Student: The target is a pentapeptide repeat-containing protein from Mariprofundus: MEDVTDNPLKKKICRLLQDGMVEEVNTLLAGRDVFSLAGANLRSANLQGLHANGIDFSNAYFRSANLKGLDMRSCTLEGASLHGAKIAGTYFPEELMPDEILLSVSHGTRLRYR

The starting binder is a nanobody, numbered sequentially along its chain: QVQLQESGGGLVQAGGSLRLSCAASGRTSIPNLMGWYRQAPGKERELVATITSGGNTKYADSVRGRFTIARDNAKNTVYLQMNSLNPEDTAVYYCNAMLFDPRENLFNEYWGQGTQVTVSS

The two are predicted to dock like this:
């Protein structure tokens, strides 16, 4: 459950990611074990270089986003959509089957953990 | 390493047909996704068609009904049958493959060098 005191920071982080300000986000989230961006609209965002460790992206929208090379193994991605996302070299959580990921990229289906 | 070799491009009159082939070699595993993209001069690369190892296909709206993608998993080869070609189909066509690497738990992406398709009026 998202902490009410994190709502302003969540909005700031989402805006920064939408603007491609990944290094600023890395600085702002440094030292946190977890952080929720659940439901975030990250369509067309270039997320390359993001330190994504521990980020909750449940139900987030990654349409046409650039996820190349991201380490998302410790992320939560259930319910997220990857329609048209660039995923070469992206490390996904082991709970996501490769065919589920590719279906989401091709058709925008919501990711389901096995 | 996976290498992609395109063939079948060339010059054709409007209304004509071409069949592109792309063979994947190097690794023996079947690519999870193969497909075709194209890039016309001065334009960004765009999706044409993709096909999963299980046979699920996707097409760009501009080619639906005219192009057909198929694959032969035994040969690790994908084909693009292009019918009713028009001059707007003129572009360099690139083969693309996505392979899941279970040791690294990621998808590797591979591109061919491209094959020119030119449709004359």
């Amino acid at each position: 459950m998202e902490d009410v005191t994190d709502n302003p920071l969540k909005k700031k982080i989402c805006r920064l990611l939408q603007d491609g300000m990944v290094e600023e986000v890395n600085t702002l989230l440094a030292g946190r074990d977890v952080f929720s961006l659940a439901g975030a609209n990250l369509r067309s965002a270039n997320l390359q270089g993001l330190h994504a460790n521990g980020i909750d992206f449940s139900n987030a929208y990654f349409r046409s986003a650039n996820l190349k090379g991201l380490d998302m193994r410790s992320c939560t991605l259930e319910g997220a959509s990857l329609h048209g996302a660039k995923i070469a070299g992206t490390y996904f959580p082991e709970e996501l089957m490769p065919d589920e990921i590719l279906l989401s990229v091709s058709h925008g289906t919501r990711l389901r953990y096995r | 390493q996976v290498q992609l070799q395109e063939s079948g491009g060339g010059l054709v009159q409007a209304g004509g047909s071409l069949r592109l082939s792309c063979a994947a070699s190097g690794r023996t595993s079947i690519p999870n996704l193969m497909g075709w993209y194209r890039q016309a001069p001065g334009k960004e690369r765009e999706l044409v068609a993709t096909i999963t190892s299980g046979g699920n296909t996707k097409y760009a709206d501009s080619v639906r009904g005219r192009f057909t993608i198929a694959r032969d998993n035994a040969k690790n080869t994908v084909y693009l049958q292009m019918n009713s070609l028009n001059p707007e189909d003129t572009a360099v066509y690139y083969c693309n493959a996505m392979l899941f690497d279970p040791r690294e738990n990621l998808f590797n992406e591979y591109w061919g060098q491209g094959t020119q398709v030119t449709v004359s009026s």

Where do they meet?

Tutor: Mostly where the binder's CDR3 lies against a target loop, Ile87 to Phe92, and a helical stretch carrying Pro98, Ile101 and Leu102. CDR1 and CDR2 also reach that stretch. All structures and effects of edits here are computed, not measured.

Student: The first design combines N32Y, E104T, N105W and E109L. The binder's Asn32 rests on the target's Leu102, Glu104 grazes Tyr91, Asn105 hydrogen-bonds to Phe92's backbone, and Glu109 contacts Ala88. What happens?

Tutor: The modelled interface deteriorates sharply, leaving no reliable pose and no way to single out an edit. The start remains the incumbent, our best so far.

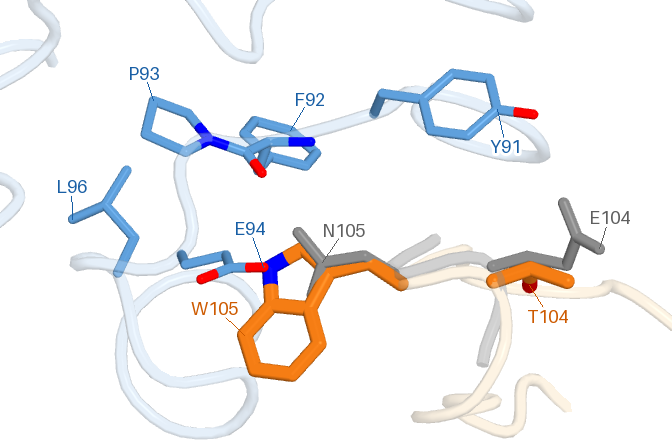
N105W and E104T near target Tyr91, Phe92 and Glu94, with old side chains gray, new ones orange and target residues blue. Dashes in these pictures mark polar contacts in a single prediction; the text goes by what most predictions agree on, which may be fewer bonds.

Student: What about L33F in CDR1, where leucine just brushes the target's Leu102?

Tutor: It is predicted to weaken binding, so leucine stays. The pose becomes uncertain; perhaps the larger ring lacks room.

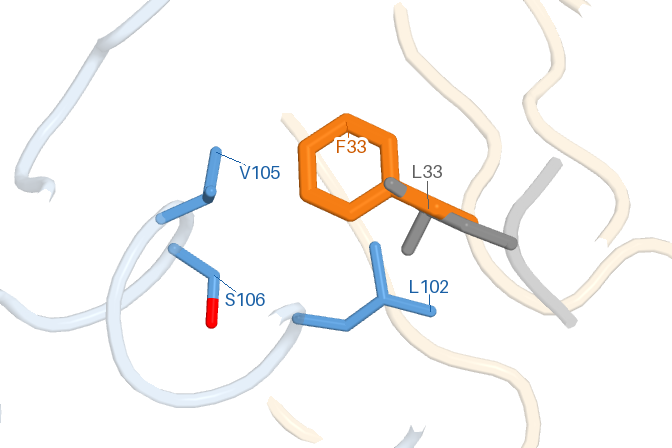
L33F near target Leu102, Val105 and Ser106.

Student: And L106I? The binder's Leu106 lies against Gly89 and Tyr91.

Tutor: It is predicted to be tolerated, with no real change, so the incumbent stands. Isoleucine keeps both contacts, though the binder's Lys58 stops packing against Ser106. Moving the branch apparently offers little.

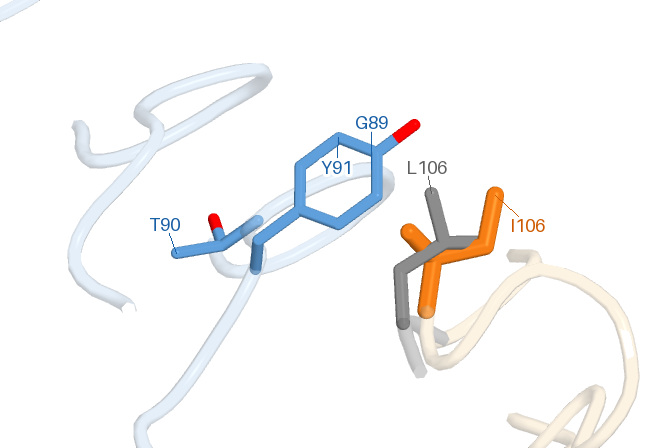
L106I beside target Gly89, Thr90 and Tyr91.

Student: Next come F107L and E109Y. The binder's Phe107 nestles among Ile87, Pro98, Ile101 and Leu102, its backbone hydrogen-bonded to Gly89's. Glu109 meets Ala88.

Tutor: The predicted effect is strongly negative, and both are dropped. No dependable pose emerges. Shrinking such a well-surrounded ring is suspect, but the edits are confounded.

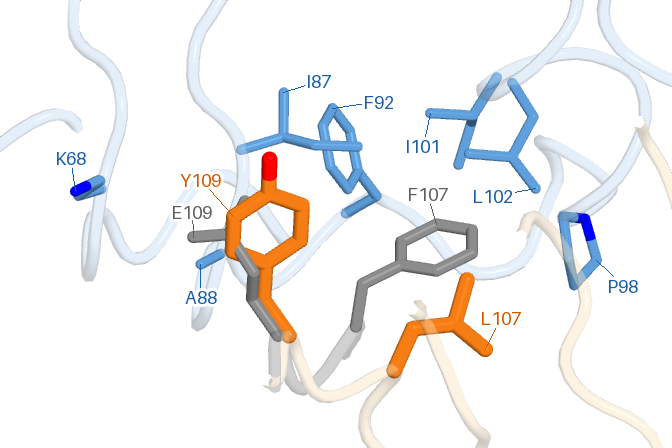
F107L and E109Y, laid onto the earlier pose, near target Ile87, Ala88 and Leu102.

Student: What if N105R, replacing the asparagine bonded to Phe92's backbone, accompanies F107I in that hydrophobic cluster?

Tutor: This is expected to be a weaker binder and is set aside. Its placement is unclear, and either edit could be responsible.

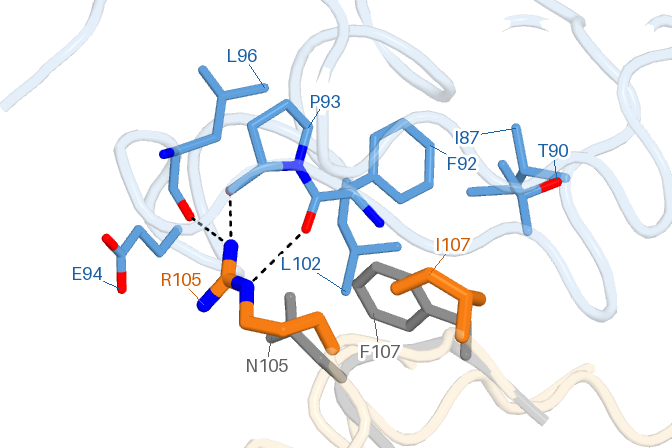
F107I and N105R near target Ile87, Phe92 and Leu102.

Student: How does F107L fare alone, replacing the ring between Ile87 and the helix?

Tutor: It is predicted to be very damaging, with no trustworthy pose, so phenylalanine stays. Leucine is also hydrophobic, which suggests that size and shape matter here.

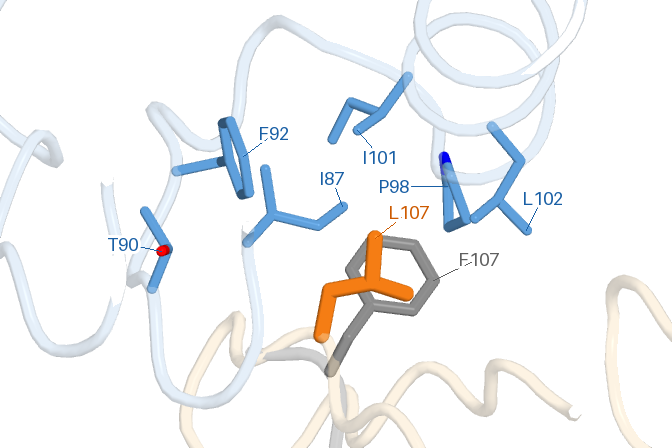
F107L among target Ile87, Pro98, Ile101 and Leu102.

Student: Now F100Y with F107N. Both of the binder's original rings touch Pro98, and Phe107 has its other partners too.

Tutor: The pair is predicted to weaken binding and is discarded. The pose is unresolved. A small polar amide probably suits the cluster poorly, but tyrosine's own effect is unknown.

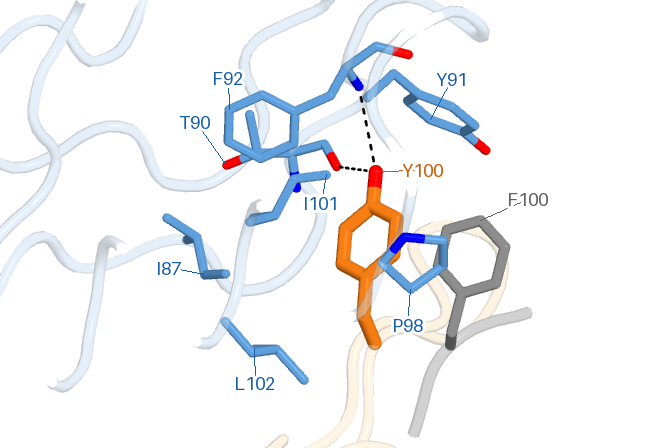
F100Y near target Phe92, Pro98 and Ile101.

Student: What does L106M do where leucine meets Gly89 and Tyr91?

Tutor: The modelled interface improves greatly, making this the incumbent. Methionine keeps the same partners. The binder's Glu104 now packs against Tyr91, and Asn105 adds hydrogen bonds to the backbone of Phe92 and Pro93, although Asn32 leaves Leu102. An unbranched, flexible chain may let CDR3 settle closer than leucine or isoleucine allows.

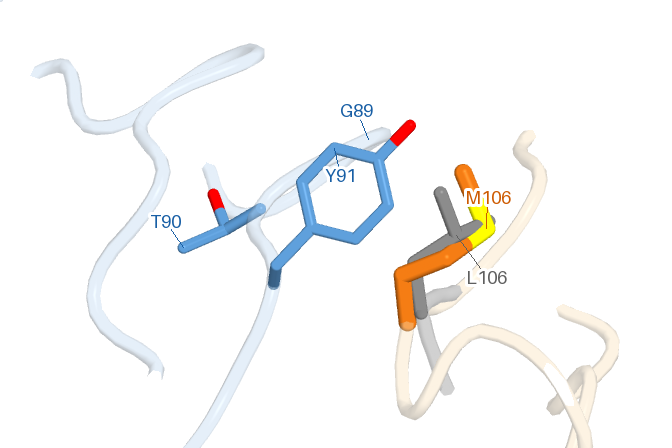
L106M beside target Gly89, Thr90 and Tyr91.

Student: On that background, how about F107I? Phenylalanine still contacts Ile87, Pro98, Ile101 and Leu102.

Tutor: The predicted effect is heavily negative, and the incumbent holds. No convincing pose remains. Like leucine, isoleucine probably cannot fill the ring's space.

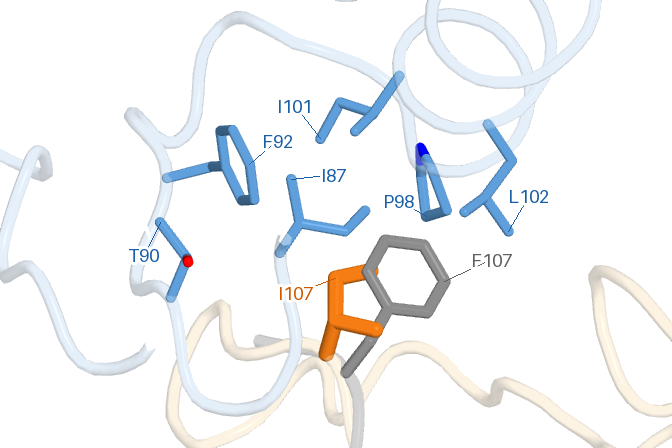
F107I among target Ile87, Pro98, Ile101 and Leu102.

Student: Consider K58R, F100R, E104V and F107Y. The binder's Lys58 touches Ser106 and bonds to its backbone, Phe100 meets Pro98, Glu104 meets Tyr91, and Phe107 occupies the cluster.

Tutor: A much weaker binder is expected, so none is kept. Without a credible pose, I can only suspect that a charge and a hydroxyl are unwelcome around Pro98.

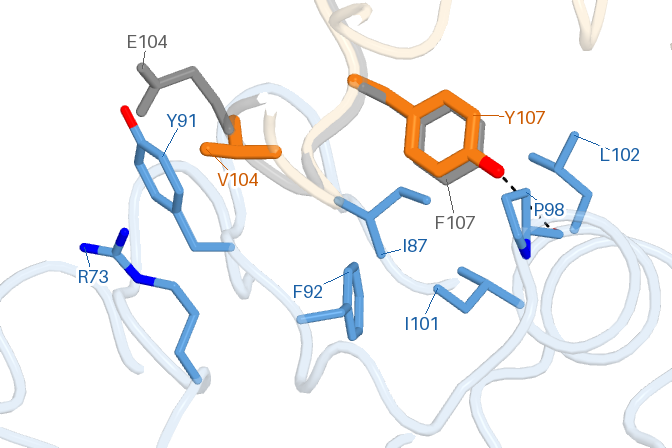
F107Y and E104V near target Ile87, Tyr91 and Pro98.

Student: And I30S, K58Y, N105R and M106L? The binder's Ile30 has no stable partner, Lys58 holds Ser106, Asn105 bonds to Phe92 and Pro93, and Met106 lies on Gly89 and Tyr91.

Tutor: The modelled interface deteriorates, leaving the incumbent unchanged. Tyr58 hydrogen-bonds to the target's His83, but Arg105 only skims the loop, and packing by Glu104 and Glu109 disappears. Reverting to leucine plausibly contributes, given their earlier comparison.

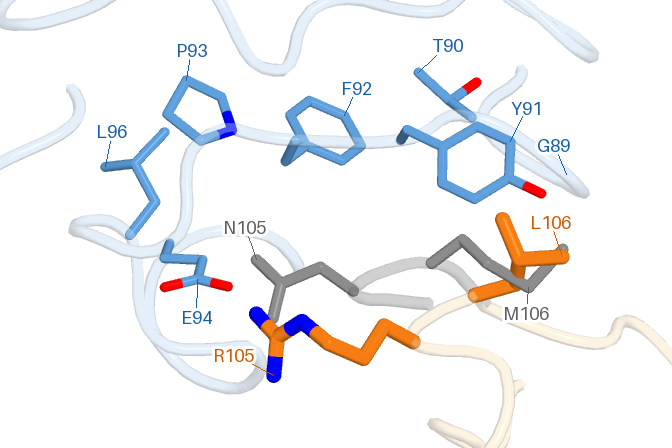
N105R and M106L along target Gly89 to Glu94.

Student: What of F100W with E104L? The old side chains rest on Pro98 and Tyr91, respectively.

Tutor: Together they are predicted to strengthen binding, giving a new incumbent. Trp100 spans the target's Phe92, Pro98 and Ile101, while Leu104 keeps Tyr91. The binder's Asn105 loses its side-chain bonds but retains its backbone one. Broader hydrophobic coverage may explain the gain, though neither edit is isolated.

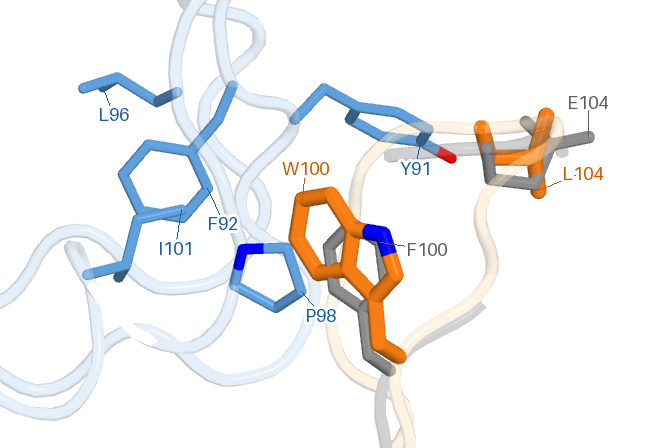
F100W and E104L near target Tyr91, Phe92, Pro98 and Ile101.

Student: Then L104Y, N105Y, F107T and E109M? The originals contact Tyr91, Phe92's backbone, the hydrophobic cluster and Ala88, in that order.

Tutor: They are predicted to be severely damaging and are all dropped. The pose is uncertain. Losing Phe107 fits the earlier pattern, but the other edits may contribute.

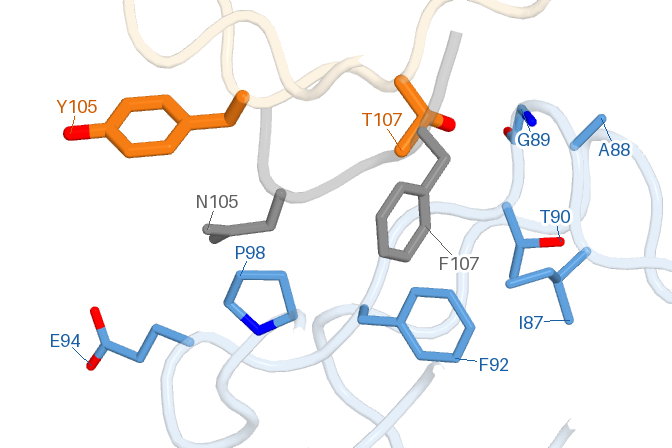
F107T and N105Y, laid onto the earlier pose, near target Ile87, Phe92 and Pro98.

Student: In CDR2, what about N56V and T57I? Asn56 has no lasting contact, and Thr57 grazes the target's His107.

Tutor: The predicted effect is positive, and both join the incumbent. Val56 lightly touches the target's Leu103, Ser106 and His107, while Ile57 still only brushes His107. Such faint contacts don't really explain the gain.

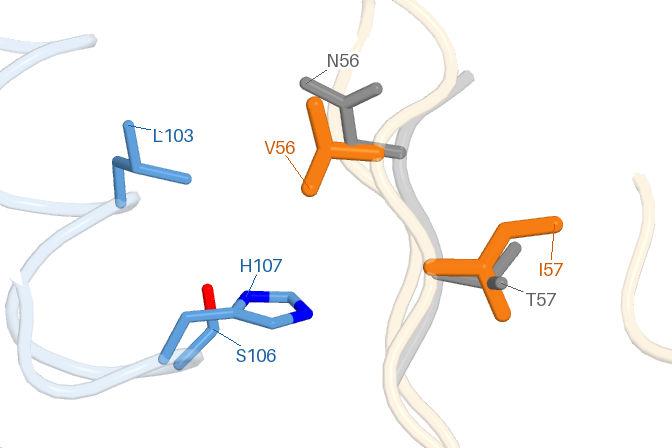
N56V and T57I beside target Leu103, Ser106 and His107.

Student: Now I30T, S53V, M98L and N105R. The binder's Ile30 and Ser53 lack steady partners, Met98 sits against Ile87 and Ala88, and Asn105 pairs backbones with Phe92.

Tutor: The set is predicted to be advantageous and becomes the incumbent. Thr30 and Val53 make no steady contact, and Leu98 only grazes Ile87 and Leu102. Arg105 keeps the backbone pairing, adds another bond to Phe92's backbone, and lies against Glu94 and, despite the like charge, Arg73. In CDR2, Val56 settles onto Leu103 and Ile57's backbone bonds to His107. Arginine may help, but it also appears in two designs predicted to be weaker, and never alone.

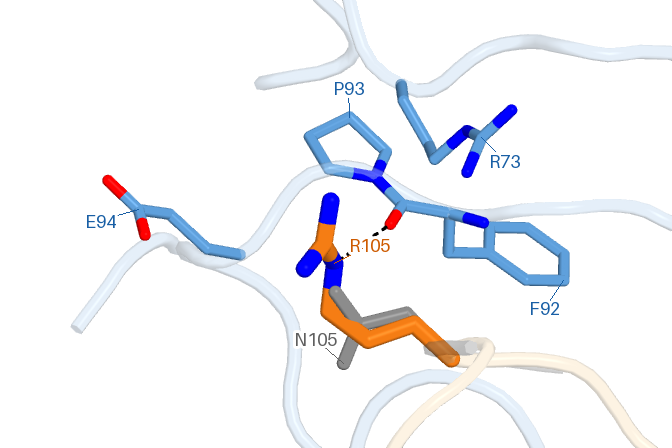
N105R near target Arg73, Phe92, Pro93 and Glu94.

Student: How about V56S and K58Y? Val56 contacts Leu103, while Lys58 now hydrogen-bonds to His83 and rests on Ser106.

Tutor: They are predicted to weaken binding, so neither stays. Ser56 has no steady partner, and Tyr58 hardly reaches His83 or Ser106. Ile57's bond to His107 goes, as does the binder's Thr52 contact with Leu102. Arg105 gains Pro93, but CDR2 seems to loosen overall.

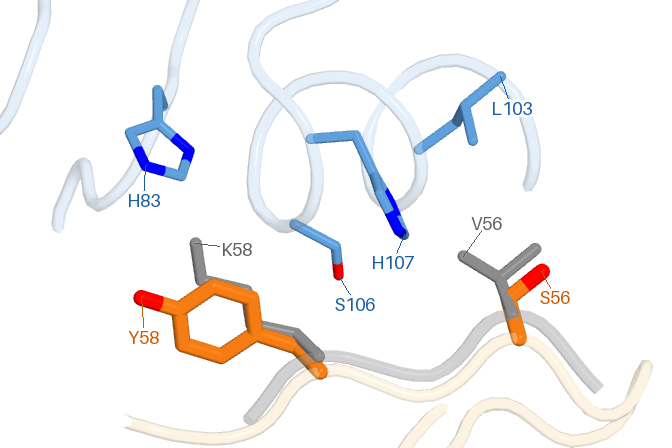
K58Y and V56S near target His83, Leu103, Ser106 and His107.

Student: And F107L on this incumbent, with phenylalanine still among Ile87, Pro98, Ile101 and Leu102?

Tutor: A weaker binder is expected, so phenylalanine remains. This time the pose holds. Leucine keeps Ile87, Leu102 and the Gly89 backbone bond but misses Pro98 and Ile101, and Thr52 loses Leu102. The ring apparently bridges loop and helix in a way leucine cannot.

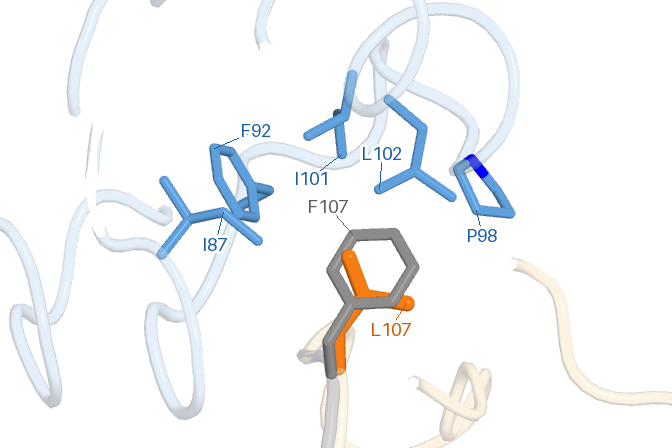
F107L among target Ile87, Pro98, Ile101 and Leu102.

Student: Which design is best overall?

Tutor: The one carrying L106M, F100W, E104L, N56V, T57I, I30T, S53V, M98L and N105R. Its interface is confidently modelled, and it is expected to be a far stronger binder than the start: QVQLQESGGGLVQAGGSLRLSCAASGRTSTPNLMGWYRQAPGKERELVATITVGGVIKYADSVRGRFTIARDNAKNTVYLQMNSLNPEDTAVYYCNALLWDPRLRMFNEYWGQGTQVTVSS

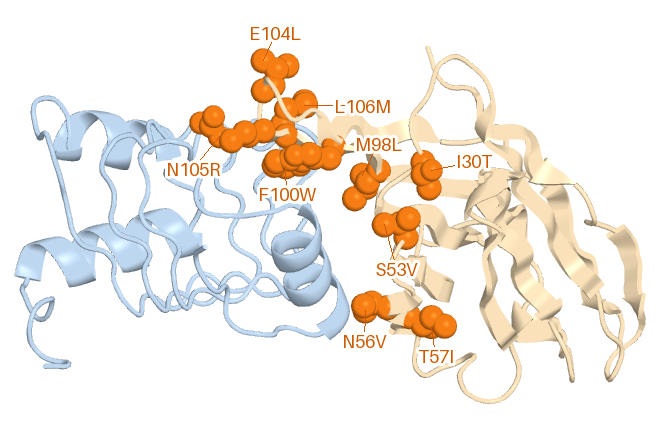
The whole final complex, target pale blue and binder pale orange, with side chains that differ from the start as orange spheres.

Student: So what does this target want from a binder?

Tutor: The predictions favor a largely hydrophobic CDR3, with backbone hydrogen bonds to the target's Gly89 and Phe92. The clearest preferences are phenylalanine at binder position 107, filling the cluster of Ile87, Pro98, Ile101 and Leu102, and flexible methionine at 106, over Gly89 and Tyr91.

With support only from combined edits, they favor a large aromatic, tryptophan, at 100, leucine at 104 against Tyr91, and arginine at 105 near Glu94. In CDR2, they lean toward valine at 56 against Leu103, isoleucine at 57, and lysine at 58 reaching His83 and Ser106.

They argue against smaller side chains at 107, even hydrophobic ones, branched ones in place of Met106, and phenylalanine at 33. Polar replacements at 107 and tyrosine at 58 also look unpromising, though those appear only alongside other edits.